The target is a DUF2187 domain-containing protein from Staphylococcus.

Target sequence: MKIRDLNIDDYVIVYDIGKGENSEGMTVVGRVIDLIFNDENTNFAEINSMGNLYTITDNNYFDLWSNYIESKT

Starting antibody Fv, each chain numbered sequentially: VH: QVQLVQSGAEVKKPGSSVKVSCKASGYIFNNDYMHWVRQAPGQGLEWMGEINSQSGNTDYNQRFKGRVTITADESTSTAYMELSSLRSEDTAVYYCARMVLIGNLASMIWGQGTLVTVSS VL: DIVMTQTPLSLSVTPGQPASISCRSSQSLLKGKNVILLHWYLQKPGQSPQLLIYEASRRASGVPDRFSGSGSGTDFTLKISRVEAEDVGVYYCMQGYDKPHTFGQGTKLEIK

Predicted structure:
């Protein structure tokens, strides 16, 4: 899944919020509220998770919430 | 159906503590925050705090001056709210609540409420 | 703390007629470019609160389309296009912008 595949108001599950050298990160579910397509390598999405805003890129591990829910049937 | 089921009503003396449980049942995986809200008899709603069950991060309403401790046990899908140094003003119904997604629409699931009566 | 002020505090409505409830925040509830962290709840008699509207204008799951929310910045309105008997209860606005999250004092809706 790439940022360019997202639409405003899509719900996404993001598995690696805050992941780094000293953190495993966390899983966040949120709604896409902004999409920024800059150049080939710097696309961003901003997601809203209950008033907490997170920025994600193509380096994040994420999927559509609808795909996640279908996998749990 | 997703449900939040809270522990039963309690009668407490001033100066003691109460710990209310909130167990999630059914399928729940979105929105990692559990909120606690109370309502004194005949009064409005007051947000007490929240916990992210994955990270353990908490935020508290400073009105309670550190008397509130919110915890979660992910293995049992249960959140807890403990209020210490109870006063008669703490008599209220205590609710847990969390946001869920049903399709592309948000909803809010609330527990049934737990009446805590503080009397001398 | 963000102060949420509701008007009116009480409202008596003939069935089938419209109703309108106002909520004002002491500061803007806009976060980022376009997220408005204002929510509406209904507490029916003897029940837990239920979410009606989130993010100022989005209906929660299962909420009839006779309920609508509007507003931006600091001024918000909940409208019921045609009040029904099941709409009786206390309506609260709530801000999720900053902590502590705060509620308005509530608006009691009754049927005339």
């Amino acid at each position: 899944m790439k940022i360019r595949d997202l639409n405003i108001d899509d719900y996404v599950i993001v598995y690696d919020i805050g992941k780094g050298e000293n953190s495993e990160g966390m899983t966040v579910v949120g709604r896409v509220i902004d999409l920024i397509f800059n150049d080939e390598n710097t696309n961003f999405a901003e997601i809203n998770s209950m008033g907490n805003l997170y920025t994600i890129t193509d380096n994040n591990y994420f999927d559509l919430w609808s795909n996640y829910i279908e996998s749990k049937t | 159906q997703v449900q939040l089921v809270q522990s039963g009503a309690e009668v407490k003396k001033p100066g003691s503590s109460v710990k209310v449980s909130c167990k999630a049942s059914g399928y729940i995986f979105n929105n990692d925050y559990m909120h606690w809200v109370r309502q004194a008899p005949g009064q409005g709603l007051e947000w007490m705090g929240e916990i992210n069950s994955q990270s353990g991060n908490t935020d508290y309403n400073q009105r309670f001056k550190g008397r509130v401790t919110i915890t979660a046990d992910e293995s049992t899908s249960t959140a807890y709210m403990e209020l210490s140094s109870l006063r008669s003003e703490d008599t209220a119904v205590y609710y847990c609540a969390r946001m869920v997604l049903i399709g592309n629409l948000a909803s809010m699931i609330w527990g049934q409420g737990t009446l805590v009566t503080v009397s001398s | 703390d963000i102060v949420m002020t509701q008007t009116p505090l009480s409202l008596s409505v003939t069935p089938g007629q419209p109703a309108s409830i106002s909520c004002r925040s002491s500061q803007s509830l806009l976060k980022g470019k376009n997220v408005i962290l204002l929510h509406w709840y209904l507490q029916k008699p003897g029940q837990s609160p239920q979410l009606l509207i989130y993010e100022a204008s989005r209906r929660a799951s299962g909420v009839p389309d006779r309920f609508s929310g509007s507003g931006s910045g600091t001024d918000f309105t909940l409208k019921i296009s045609r009040v029904e008997a099941e709409d009786v209860g206390v309506y609260y606005c709530m801000q999720g912008y900053d902590k502590p999250h705060t509620f308005g004092q509530g608006t009691k809706l009754e049927i005339k």

None of these antibodies has been made or tested; all structures and binding effects are predictions.

## Heavy-chain Tyr33

The first mutant carries heavy-chain Tyr33→His, at a tyrosine that only grazes target Asn52. Predicted affinity turns out about the same. Histidine grazes the same residue, so the exchange probably matters little to the interface. The starting design remains the running best.

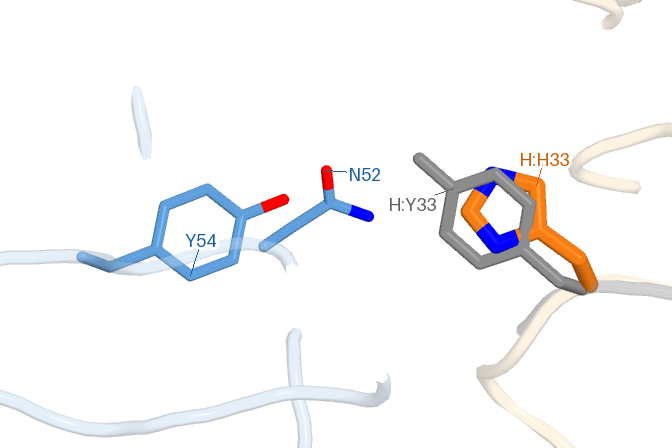
Heavy-chain Tyr33→His near target Asn52 and Tyr54, with the old side chain gray, the new one orange and target residues blue. Throughout, dashed lines are the polar contacts of just the one model drawn; only those that persist from model to model count as bonds in the text.

## Light-chain Arg58 to lysine

Light-chain Arg58→Lys replaces a CDR-L2 arginine that forms a salt bridge with target Asp9 and rests against target Arg31, despite their like charges. Given this replacement, binding is expected to diminish. The mutant cannot be placed reliably on the target, but since lysine is also positive, charge alone seems insufficient here.

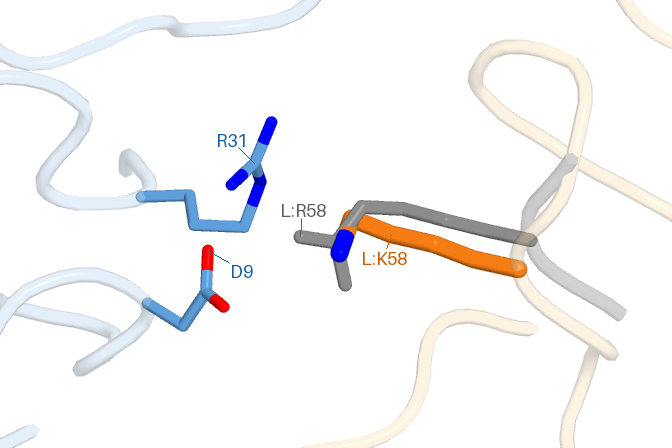
Light-chain Arg58→Lys beside target Asp9 and Arg31.

## Heavy-chain Phe29, Asp32 and Leu101

This mutant combines heavy-chain Phe29→Val + Asp32→Asn + Leu101→Gly. Phe29 lies against target Ile13, Thr27, Val29, Trp65 and Tyr68, Leu101 meets target Tyr11 and Trp65, and Asp32 has no steady partner. The prediction marks it as probably a worse binder, with uncertain contacts. Lost hydrophobic bulk is a plausible cause, though no single replacement can be blamed.

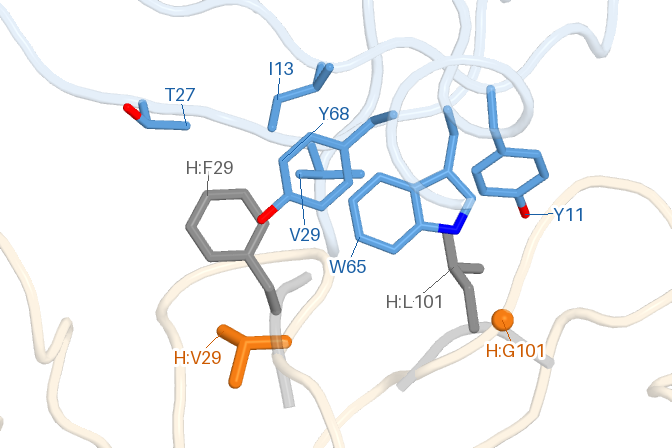
Heavy-chain Phe29→Val + Leu101→Gly among target Tyr11, Ile13, Thr27, Val29, Trp65 and Tyr68.

## Heavy-chain Gln54 and Leu101, light-chain Lys31

Next comes heavy-chain Gln54→Asn + heavy-chain Leu101→Tyr + light-chain Lys31→Trp. Gln54 and Lys31 hydrogen-bond to the target backbone at Thr27 and Gly51, respectively, while Leu101 touches target Tyr11 and Trp65. The combination reduces predicted affinity. No dependable binding geometry emerges; broken hydrogen bonds or crowding by the new rings could each contribute.

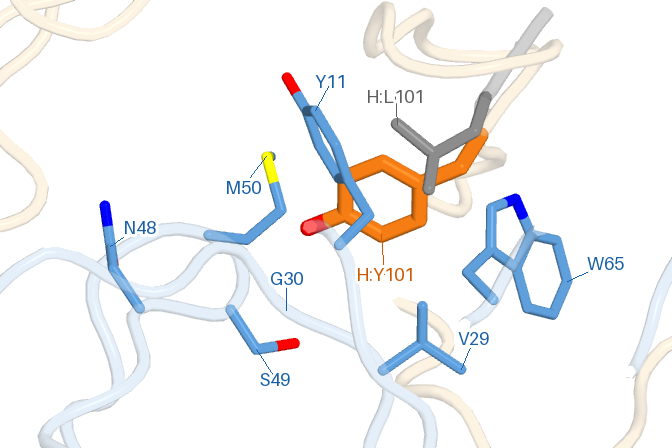
Heavy-chain Leu101→Tyr with target residues including Tyr11, Val29, Met50 and Trp65.

## Heavy-chain Asn31 and Tyr33, light-chain Arg58

In heavy-chain Asn31→Asp + heavy-chain Tyr33→Pro + light-chain Arg58→Asn, the old heavy-chain residues just brush target Val29 and Asn52, respectively, and the arginine engages target Asp9 and Arg31. Should these replacements be adopted, the target is predicted to be held more weakly. The new contacts are unresolved. Losing the arginine may contribute, judging by the lysine mutant.

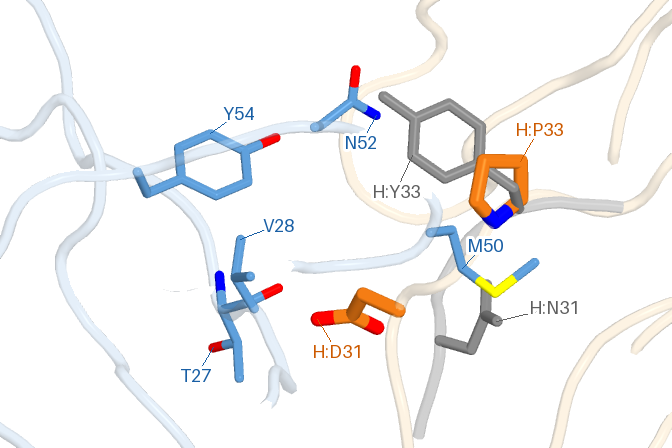
Heavy-chain Asn31→Asp + Tyr33→Pro, laid onto the earlier design's pose, near target Thr27, Val28, Met50, Asn52 and Tyr54.

## Light-chain Tyr54

Light-chain Tyr54→Lys alters a framework residue in marginal contact with target Tyr11. The computed verdict is that it destabilizes binding. The lysine's placement is uncertain, and so faint an original contact does not explain the loss. The starting design is still the running best.

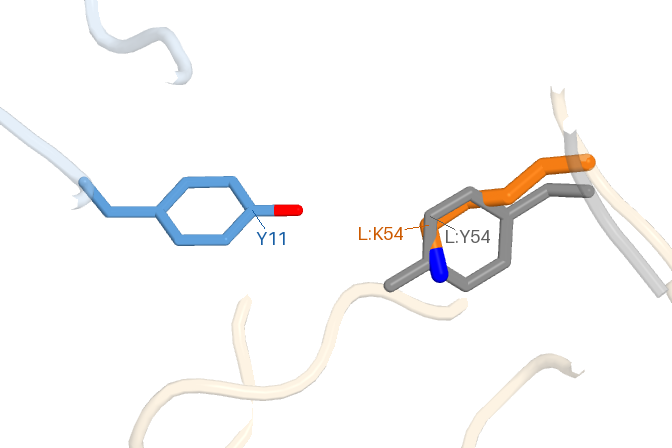
Light-chain Tyr54→Lys beside target Tyr11.

## Heavy-chain Asn30

Heavy-chain Asn30→Val changes a CDR-H1 residue that has no consistent contact with the target. Predicted affinity following the replacement turns out higher. Valine nestles against target Val29 and Trp65, while neighboring heavy-chain Phe29 lets go of target Ile13 and Thr27. A small, branched hydrocarbon probably suits this nonpolar patch better than an amide, which is costly to strip of water. This mutant becomes the running best.

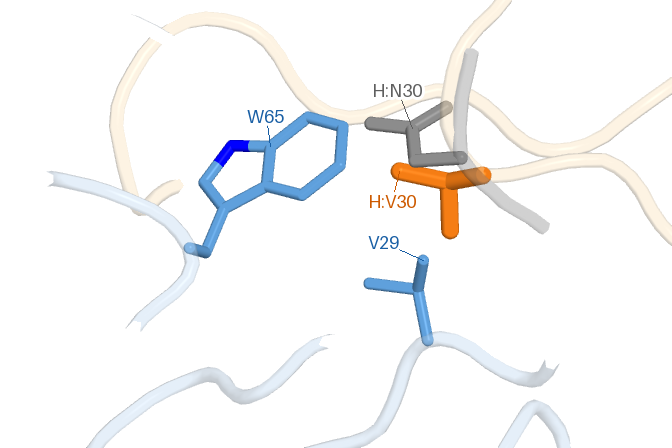
Heavy-chain Asn30→Val with target Val29 and Trp65.

## Heavy-chain Leu101

Heavy-chain Leu101→Phe enlarges the CDR-H3 side chain lying against target Tyr11 and Trp65. With this change, the model expects diminished binding. The ring keeps those partners and adds target Val29, and the backbone of heavy-chain Gly103 gains a hydrogen bond to target Trp65. These gains do not explain the result, a reminder that added contacts need not improve a design. Leucine stays.

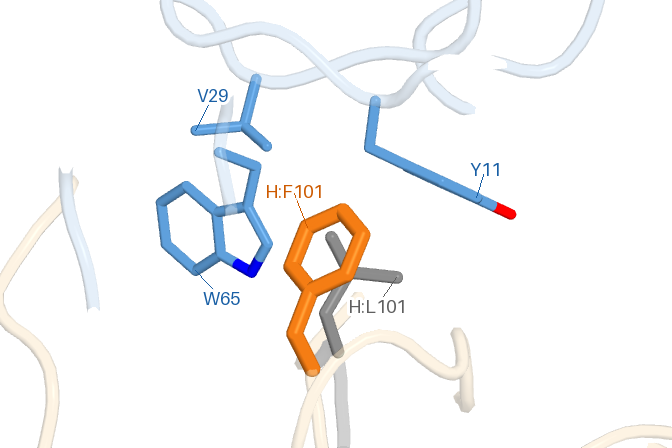
Heavy-chain Leu101→Phe among target Tyr11, Val29 and Trp65.

## Heavy-chain Phe29

Heavy-chain Phe29→Val now appears alone, removing a ring that touches target Trp65 and Ile69 in the running best. It is predicted to be a roughly neutral change. Valine meets target Tyr68 instead, and heavy-chain Val30 loses touch with target Val29. The ring therefore seems dispensable in this background, but the replacement is not carried forward.

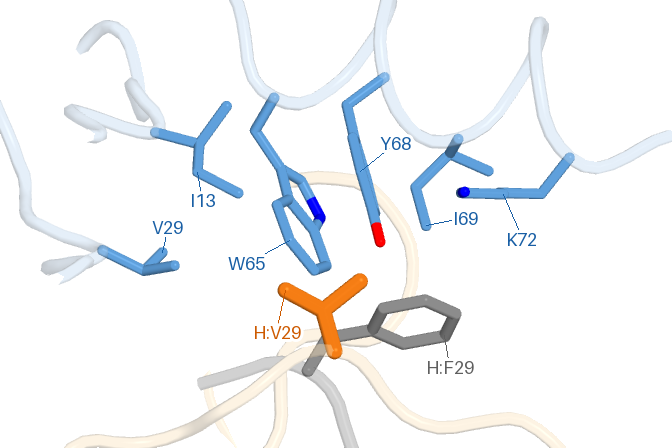
Heavy-chain Phe29→Val with target residues including Val29, Trp65, Tyr68 and Ile69.

## Heavy-chain Tyr33, light-chain Val35 and Arg58

This mutant joins heavy-chain Tyr33→Asp + light-chain Val35→Ile + light-chain Arg58→Lys. Tyr33 skims target Asn52, Val35 sits against target Ile33 and Asn48, and Arg58 contacts target Asp9 and Arg31. Together the replacements sharply reduce predicted affinity, leaving no trustworthy structure. Lysine is already unfavorable alone; the added negative charge or the bulkier isoleucine may deepen the loss.

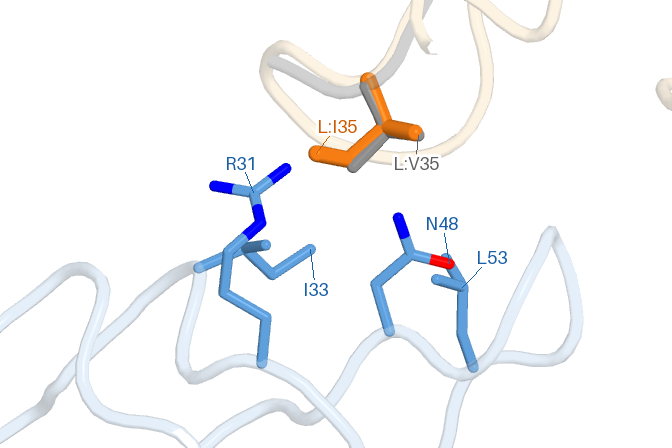
Light-chain Val35→Ile near target Arg31, Ile33, Asn48 and Leu53.

## Light-chain Arg58 to valine

Light-chain Arg58→Val puts a short, nonpolar side chain where arginine reaches target Asp9 and Arg31. If it is adopted, the target is expected to be held more weakly. The bound arrangement is unclear, but valine cannot form a salt bridge and probably lacks the reach to lie along target Arg31.

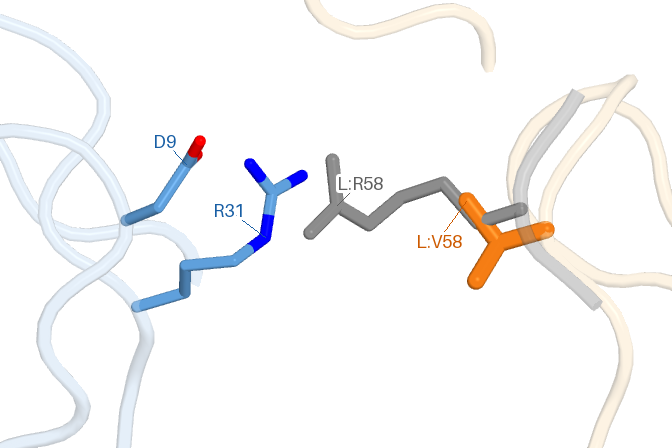
Light-chain Arg58→Val beside target Asp9 and Arg31.

## Light-chain Arg58 to glutamate

Light-chain Arg58→Glu reverses the charge that faces target Asp9 and Arg31. The modelled verdict is strongly destabilizing for binding, and no contacts can be assigned with confidence. Repulsion from target Asp9 may outweigh any attraction to target Arg31, adding to the cost of losing arginine's flat guanidinium group. The running best still carries only heavy-chain Asn30→Val.

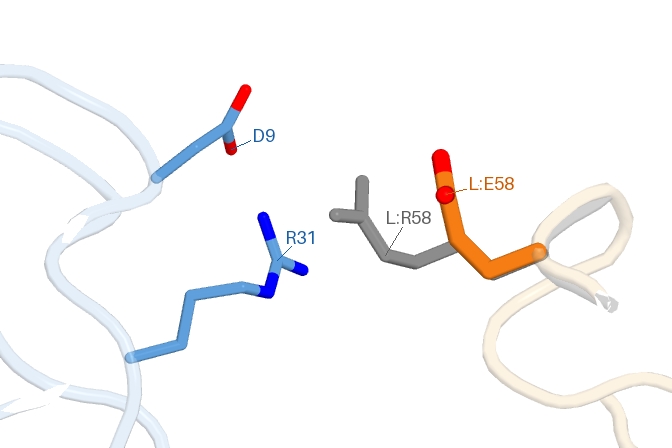
Light-chain Arg58→Glu beside target Asp9 and Arg31.

## Heavy-chain Met99

Heavy-chain Met99→Tyr replaces a CDR-H3 methionine that leans on target Met50. Computed affinity turns out higher. Tyrosine keeps that partner, and the backbone of heavy-chain Gly103 gains a hydrogen bond to target Trp65. That bond also appears in the unfavorable Leu101→Phe mutant, so the likelier explanation is the favorable pairing of an aromatic ring with methionine's sulfur-containing side chain. Tyr99 joins Val30 in the running best.

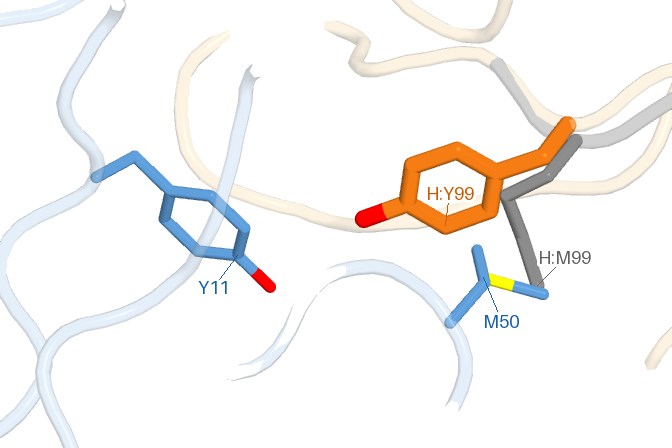
Heavy-chain Met99→Tyr with target Tyr11 and Met50.

## Light-chain Lys31

Light-chain Lys31→His changes a CDR-L1 lysine that hydrogen-bonds to the backbone of target Gly51 and now also lies against target Leu53. Given this replacement, the model expects greatly diminished binding. Histidine's position cannot be pinned down, but it may be too short and rigid to reproduce those contacts. Lysine is retained.

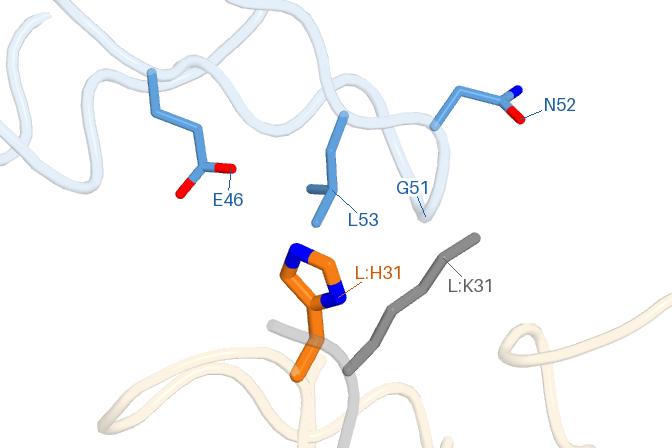
Light-chain Lys31→His near target Glu46, Gly51, Asn52 and Leu53.

## Heavy-chain Asp32, Gln54 and Leu101

This mutant carries heavy-chain Asp32→Pro + Gln54→Pro + Leu101→Phe. Asp32 scarcely reaches target Thr27, and Leu101 touches target Tyr11 and Trp65. Gln54 rests on target Met26 and Thr27, hydrogen-bonding to the latter's backbone. The prediction marks the mutant as probably a better binder, and it becomes the running best.

Pro32 fits against target Met26 and Val28, Pro54 against target Met26, and Phe101 against target Tyr11, Val29 and Trp65. Elsewhere in the heavy chain, Val30 gains a backbone-to-backbone hydrogen bond with target Val29, Asn31 bonds to the backbone of target Ser49, and Tyr33 settles onto target Asn52. Light-chain Asn34 loses its hydrogen bond to the backbone of target Ile33, and light-chain Arg58 its salt bridge with target Asp9.

The prolines may stiffen their loops while covering nonpolar surface. Phe101 is unfavorable alone in an earlier background, so it may either depend on the other changes or be a cost that they outweigh.

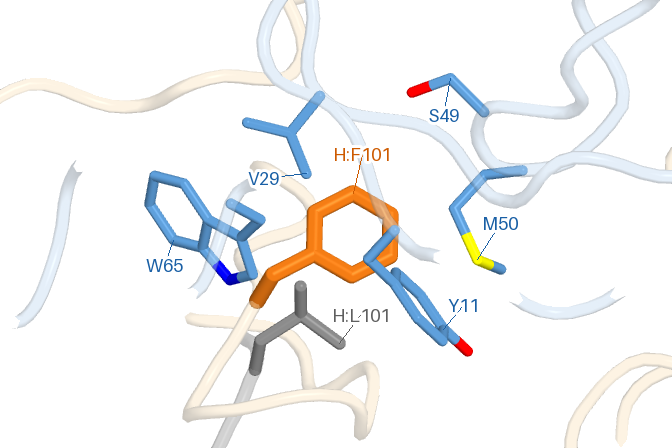
Heavy-chain Leu101→Phe with target Tyr11, Val29, Ser49, Met50 and Trp65.

## What the predictions favor

The best design overall carries heavy-chain Asn30→Val + Asp32→Pro + Gln54→Pro + Met99→Tyr + Leu101→Phe, with the light chain unchanged. It is predicted to bind far better than the start, through a confidently modelled interface.

Final sequence: VH: QVQLVQSGAEVKKPGSSVKVSCKASGYIFVNPYMHWVRQAPGQGLEWMGEINSPSGNTDYNQRFKGRVTITADESTSTAYMELSSLRSEDTAVYYCARYVFIGNLASMIWGQGTLVTVSS VL: DIVMTQTPLSLSVTPGQPASISCRSSQSLLKGKNVILLHWYLQKPGQSPQLLIYEASRRASGVPDRFSGSGSGTDFTLKISRVEAEDVGVYYCMQGYDKPHTFGQGTKLEIK

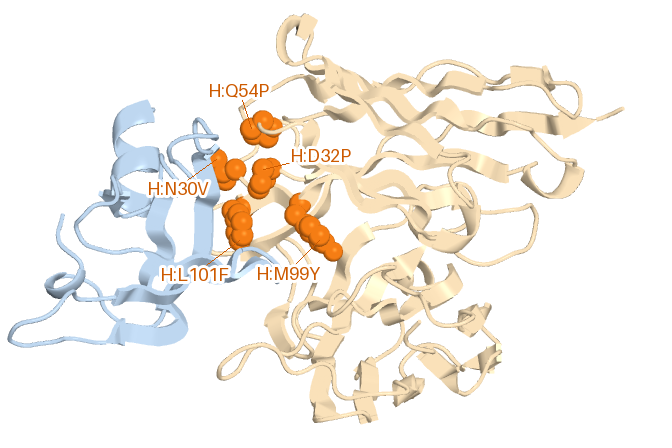
The whole final complex, with the target pale blue, the antibody pale orange and side chains that differ from the start as orange spheres.

In the heavy chain, the predictions favor covering the target's nonpolar surface, with a small hydrophobic residue at position 30 against target Val29 and Trp65 and an aromatic ring at 99 against target Met50. Prolines at 32 and 54, near target Met26, and phenylalanine at 101, near target Tyr11 and Trp65, are supported only as a set. Position 29 tolerates valine, and position 33 histidine.

In the light chain, they favor keeping Lys31 for target Gly51 and Leu53, Tyr54 beside target Met50, and Arg58 against target Arg31. Arginine's shape may matter as much as its charge, since lysine cannot stand in and the best design lacks its salt bridge. Light-chain Lys33 and Glu55 keep salt bridges to target Asp34 and Arg31, respectively, though no mutant probes them.

The predictions disfavor lysine at light-chain 54, phenylalanine introduced alone at heavy-chain 101 and, most strongly among single replacements, histidine at light-chain 31 or glutamate at light-chain 58.